# Mutating a minibinder against a MerR family regulator

The target is a MerR family transcriptional regulator from Flavobacterium.

Target sequence: MSMKRMLSIEEYCKLHGTESKFLLELEQNGLIEIVVENSAHYISVEKLQDLERYRIWHYELNVNIEGIDIIENLLEKQRFFQEEIGRLRNRLGVYESDGDL

Starting minibinder: SSVSSSSLAEAAEIAAEILRGQQQFLEEIRERGGDVDEDEIEEFHQQQQQLLEEVIRKLSGEDDQ

Every structure and binding effect described here is a computed prediction, not a measurement.

## Step 1: Phe25Asn

Phe25Asn, in the binder's first helix, lowers predicted affinity. The original ring rests against the target's Phe81 and Ile85, and a small, polar asparagine is probably a poor cover for that greasy patch. The mutant cannot be placed reliably on the target, so its contacts are unknown. The starting design remains the current lead.

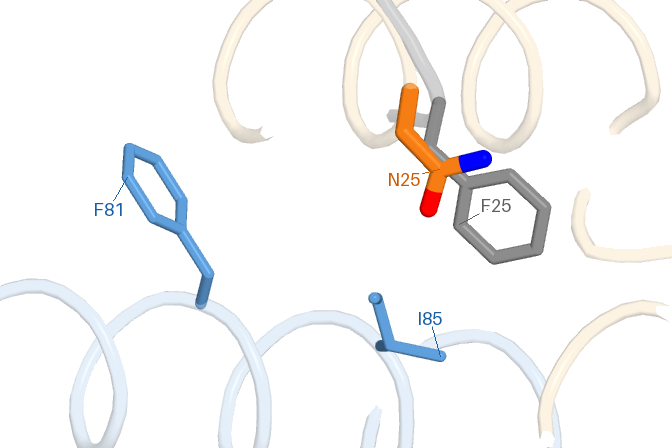
Phe25Asn beside target Phe81 and Ile85, with the old side chain in gray, the new one in orange and target residues in blue. Only one of the repeated predictions is pictured each time, with dashes for its possible hydrogen bonds; the text counts only contacts that most of the models share.

## Step 2: Glu38Asp

With Glu38Asp, in the second helix, predicted affinity is higher. Both acids form a salt bridge with target Arg89, so the contacts alone do not explain the gain. Aspartate is one carbon shorter and may give up less flexibility to hold the same pairing. The mutation is carried forward.

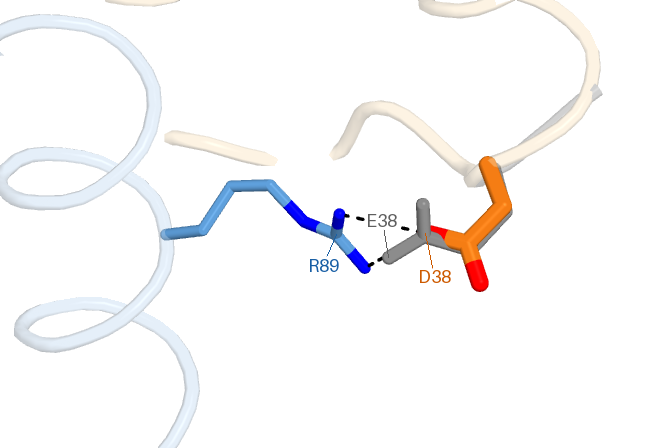
Glu38Asp next to target Arg89.

## Step 3: Ala15Ser and Ile56Arg

Combining Ala15Ser and Ile56Arg gives lower predicted affinity. In the first helix, serine still meets target Leu74, as alanine does. In the second, arginine gives up isoleucine's contact with target Ile71 without finding a steady partner, and binder Val55 loses touch with target Leu74. Poorer hydrophobic packing is a likely cause, though neither mutation is tested alone. Both are dropped.

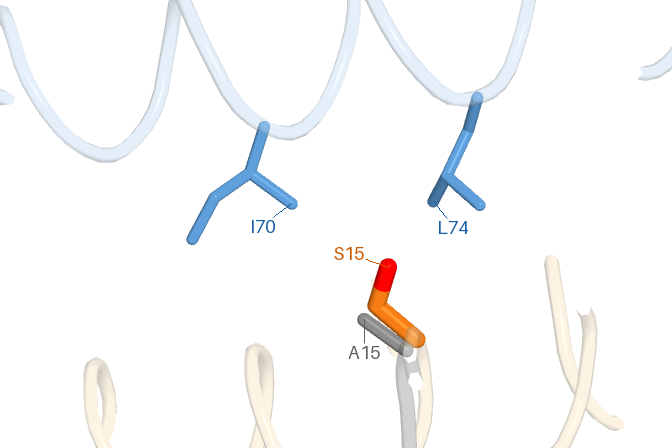
Ala15Ser with target Ile70 and Leu74.

## Step 4: Gln23Asp and His45Asn

Gln23Asp and His45Asn together raise predicted affinity. Binder position 23, in the first helix, has no lasting target contact in either form. In the second helix, His45 only grazes target Gln78 and Gln82, whereas asparagine makes a hydrogen bond to Gln82. This pairing of amides is a plausible source of the gain, but its effect cannot be separated from that of the new aspartate. Both join the current lead.

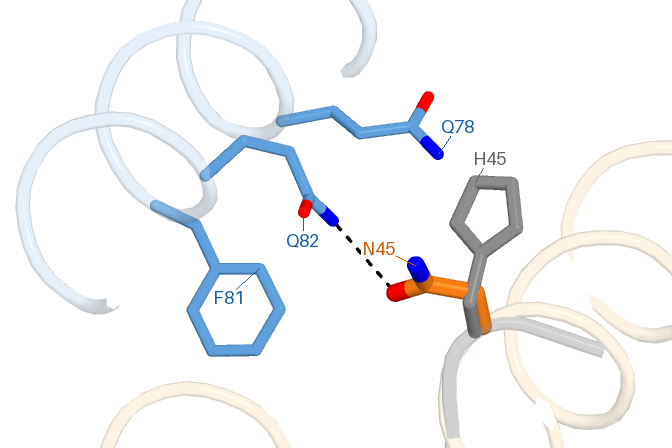
His45Asn among target Gln78, Phe81 and Gln82.

## Step 5: Val36Thr

Val36Thr, in the loop between the helices, leaves predicted affinity about the same. Valine lies against target Arg89 and also hydrogen bonds to it through the backbone. Threonine, similar in shape, keeps the packing but not the bond, at no evident cost. The current lead keeps valine.

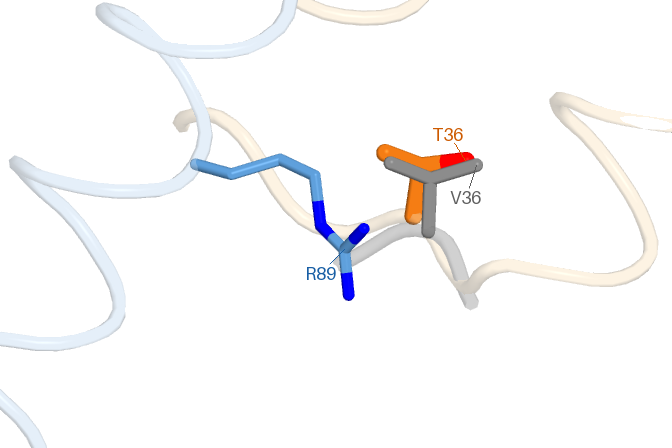
Val36Thr beside target Arg89.

## Step 6: Arg30Ser, Phe44Leu and Leu59Phe

When Arg30Ser, Phe44Leu and Leu59Phe arrive together, predicted affinity is lower. Arg30, in the binder's first helix, forms a salt bridge with target Glu84 and leans on Leu88. Serine loses the bridge and merely brushes target Leu88 and Leu92.

In the second helix, Leu44 preserves the contact with target Phe81, while Phe59 retains target Val63, Gly67 and Ile70 but loses Ile71. The missing charge pair or the altered packing could each be responsible, and none of the mutations is kept.

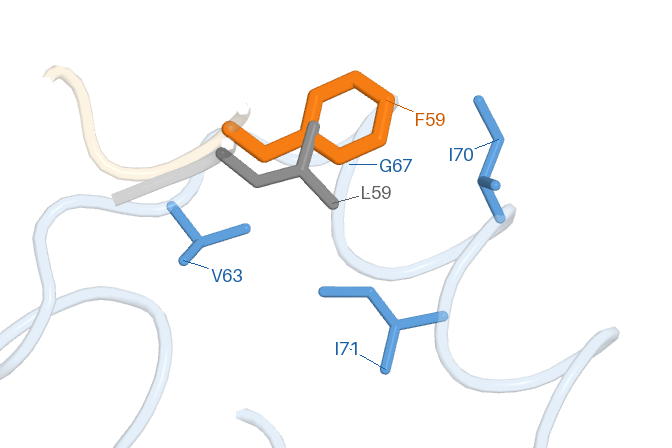
Leu59Phe with target Val63, Gly67, Ile70 and Ile71.

## Step 7: Val3Pro

Val3Pro makes little difference to predicted affinity. Valine skims the target's loop at Asn62 and Asn64, and proline skims only Asn64. Proline usually disrupts helices, but it is probably tolerated here because the first helix is just beginning. The current lead is unchanged.

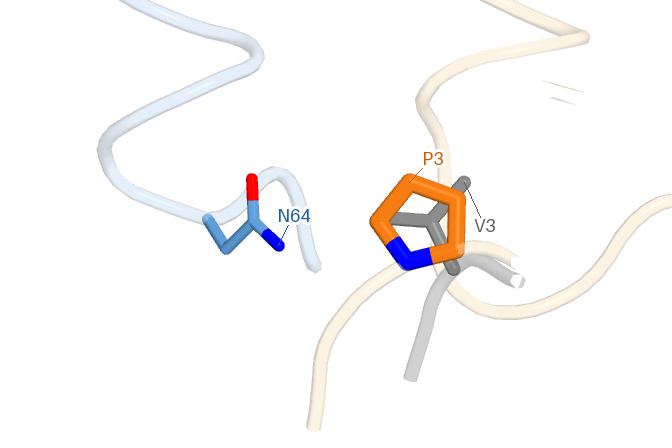
Val3Pro near target Asn64.

## Step 8: Ala12Lys

Ala12Lys, in the first helix, yields higher predicted affinity. Alanine has no stable contact with the target, while lysine reaches across to form a salt bridge with Glu66 and lie against Ile70. Lysine seems well suited to this mixed surface, offering a charged tip to the acid and a hydrocarbon stem to the isoleucine. This design becomes the current lead.

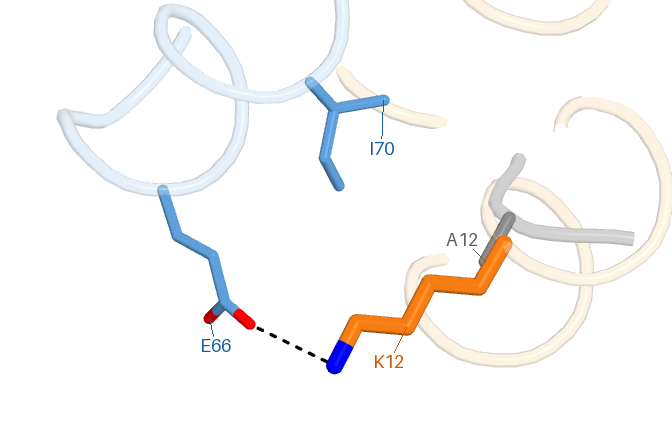
Ala12Lys with target Glu66 and Ile70.

## Step 9: Phe25Ile

After Phe25Ile, predicted affinity is essentially unchanged. Isoleucine stays against target Phe81 but no longer reaches Ile85, and binder Ile41 loses its contact with target Arg89. Set beside the asparagine of step 1, this suggests that position 25 needs a hydrophobic side chain, though not necessarily a ring. Phenylalanine stays.

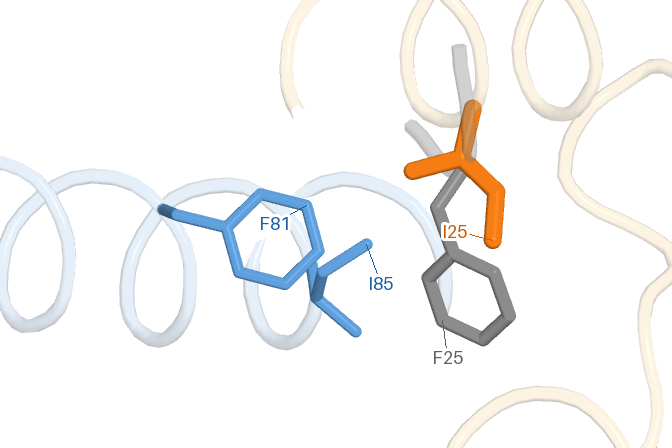
Phe25Ile beside target Phe81 and Ile85.

## Step 10: Ser2Asn, Leu8Met and Glu43Ala

The trio of Ser2Asn, Leu8Met and Glu43Ala has higher predicted affinity than the current lead. Methionine, in the first helix, sits against target Glu66 just as leucine does. Binder positions 2 and 43, in the first and second helices respectively, have no steady target partner before or after. The contacts do not explain the gain, and all three mutations go forward as a group.

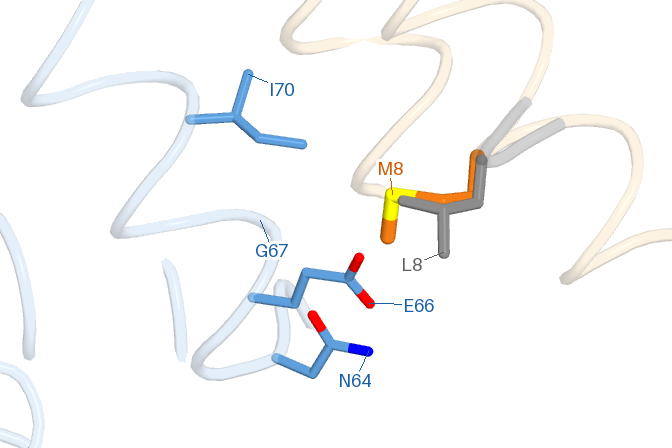
Leu8Met with target Asn64, Glu66, Gly67 and Ile70.

## Step 11: Asp37Gly and Leu59Phe

Pairing Asp37Gly with Leu59Phe lowers predicted affinity. In the connecting loop, glycine removes a faint contact with target Arg89, along with a negative charge. Phe59 touches target Gly67, Ile70 and Ile71, as leucine does in the current lead.

Both designs containing Phe59 have fared worse, hinting that the ring fits less well, but a more flexible loop could also be the cause here. Neither mutation is retained.

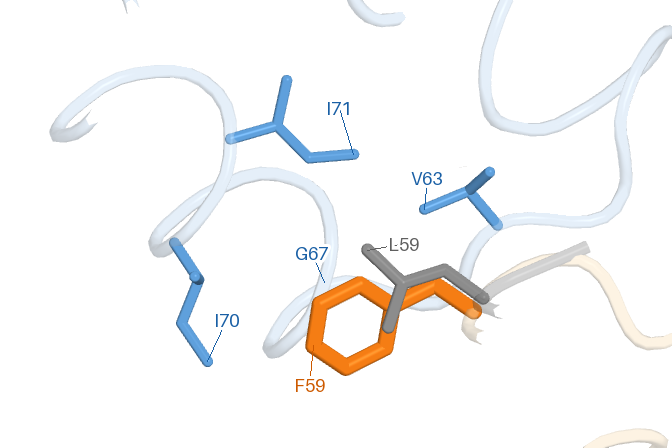
Leu59Phe shown against target Val63, Gly67, Ile70 and Ile71.

## Step 12: Gln22Ile, Glu31Arg and Asp39Glu

With Gln22Ile, Glu31Arg and Asp39Glu, predicted affinity holds roughly level. In the first helix, Gln22 contacts target Phe81, and isoleucine extends that to Lys77 and Gln78. Binder Asp23 also gains a salt bridge with target Lys77, while binder positions 31 and 39 remain without steady partners. Added contacts evidently do not guarantee a better prediction, and the current lead stands.

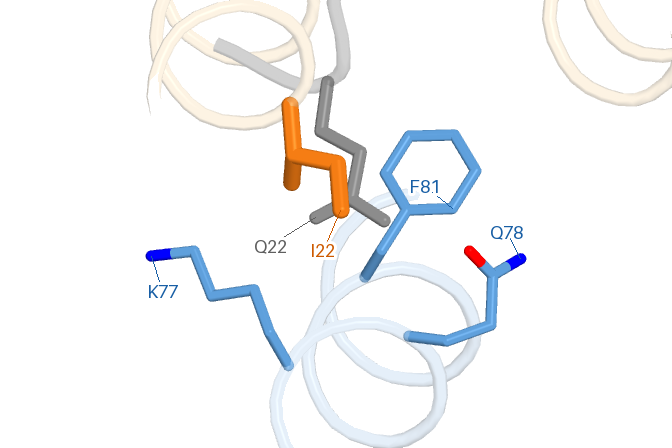
Gln22Ile among target Lys77, Gln78 and Phe81.

## Step 13: Glu10Ala and Ile29Val

Glu10Ala and Ile29Val, both in the first helix, bring no clear change in predicted affinity. Position 10 has no regular contact with the target either way. Valine keeps isoleucine's contacts with target Ile85 and Leu88, and binder Asp35 now meets target Leu92. A slightly smaller hydrophobic residue appears sufficient at position 29, but the pair is not adopted.

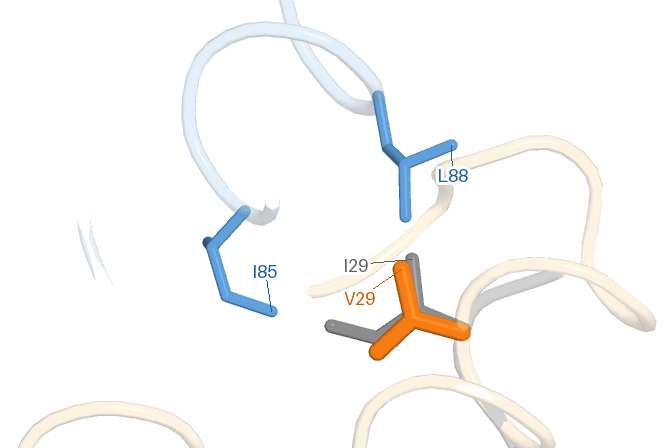
Ile29Val beside target Ile85 and Leu88.

## Step 14: Gln22Thr, Leu52Met and Leu59Arg

Gln22Thr, Leu52Met and Leu59Arg send predicted affinity far lower. Thr22 keeps target Phe81 and adds Lys77, and Met52, in the second helix, keeps target Leu74. Arg59 stays by target Gly67 but trades Ile70 and Ile71 for a hydrogen bond to Asn64 and a salt bridge with Glu66.

Elsewhere, binder Lys12 loses both target Glu66 and Ile70, and binder Phe25 loses target Ile85. New interactions do not compensate: binder Asp23 pairs with target Lys77, binder Leu26 meets target Phe80, and binder Gly61 forms a backbone hydrogen bond with target Asn62.

One reasonable reading is that arginine uncovers a hydrophobic patch while competing with Lys12 for the same acid, although the other mutations may contribute. All three are discarded.

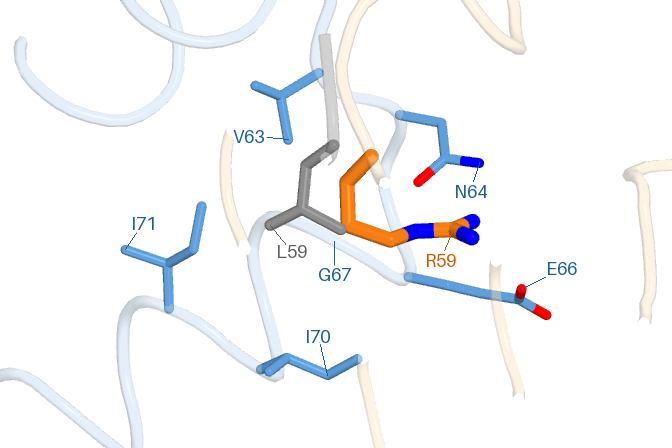
Leu59Arg with target Val63, Asn64, Glu66, Gly67, Ile70 and Ile71.

## Step 15: Leu19Thr and Asp37Pro

For Leu19Thr with Asp37Pro, predicted affinity is about the same. Leu19, in the first helix, rests on target Leu74 and Lys77, whereas threonine only just reaches Lys77. In the loop, proline drops aspartate's glancing contact with target Arg89, and binder Val36 no longer lies against that arginine. These contacts seem dispensable in this combination, but the current lead is kept.

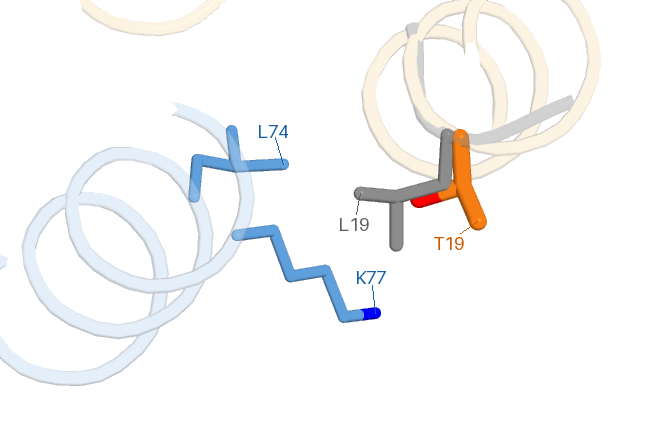
Leu19Thr near target Leu74 and Lys77.

## Step 16: Gln22Ile and Asp39Glu

Gln22Ile and Asp39Glu, now without Glu31Arg, leave predicted affinity much as it is. Isoleucine again adds target Lys77 and Gln78 to the Phe81 contact, position 39 in the second helix still has no partner, and binder Asp23 again bridges to Lys77.

Binder Leu26 gains target Phe80, and binder Val36 gains target Ile85 as binder Phe25 loses it. The similar outcome suggests that Glu31Arg is not masking a benefit in step 12. Neither mutation goes forward.

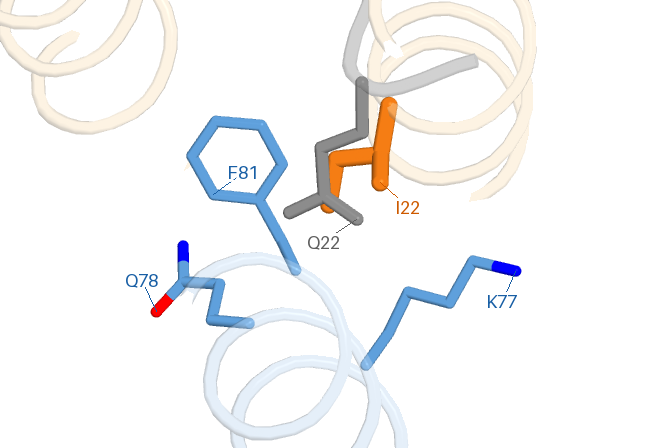
Gln22Ile shown with target Lys77, Gln78 and Phe81.

## Step 17: Glu27Asp and Asp63Tyr

Glu27Asp and Asp63Tyr hardly move predicted affinity. Neither position 27, in the first helix, nor position 63, in the binder's tail, engages the target steadily before or after, which may be why so little changes. Binder Leu26 loses its contact with target Ile85 without an apparent penalty. The current lead remains.

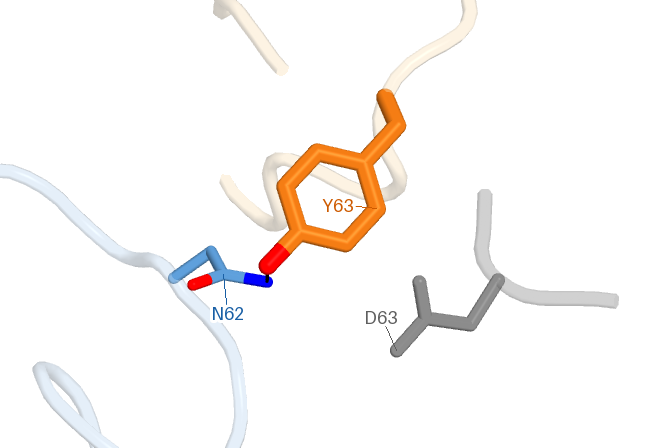
Asp63Tyr near target Asn62, with the old binder overlaid on the new pose.

## The final design

The best design overall comes from step 10: SNVSSSSMAEAKEIAAEILRGQDQFLEEIRERGGDVDDDEIEAFNQQQQQLLEEVIRKLSGEDDQ

It carries Ser2Asn, Leu8Met, Ala12Lys, Gln23Asp, Glu38Asp, Glu43Ala and His45Asn. Its predicted affinity is far higher than that of the starting design, and its interface is modelled with confidence.

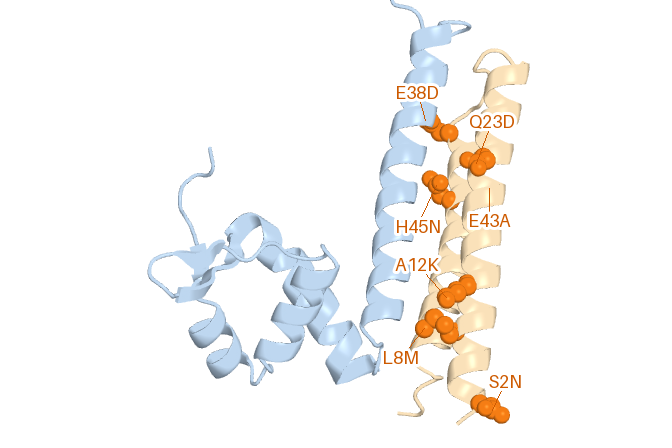
The final complex, with the target in pale blue, the binder in pale orange and side chains that differ from the start as orange spheres.

## What this target wants from a binder

The predictions favor two helices that cover a long hydrophobic stripe on the target. Binder Ile56 and Leu59 cover the area around target Ile70 and Ile71, and binder Ala15, Ile18, Leu19, Leu52 and Val55 surround target Leu74. Further along, binder Phe25, Leu26, Ile29, Ile41 and Phe44 line the stretch formed by target Phe81, Ile85 and Leu88. There is some latitude, since designs with Ile25, Val29 or Thr19 hold level.

Around that stripe, the predictions favor matched polar partners. The clearest cases, each tested alone, are binder Lys12 for target Glu66 and binder Asp38 for target Arg89. Binder Asn45 for target Gln82 and binder Arg30 for target Glu84 also look useful, though that evidence comes from combined mutations.

The main thing to avoid is a polar or charged residue at the key hydrophobic sites: asparagine at position 25 and, judging from combinations, arginine at 56 or 59. Leucine also looks safer than phenylalanine at 59. Extra contacts, such as those made by Ile22, need not raise predicted affinity, and a new salt bridge appears to be a poor trade when it displaces an existing one and sacrifices hydrophobic packing.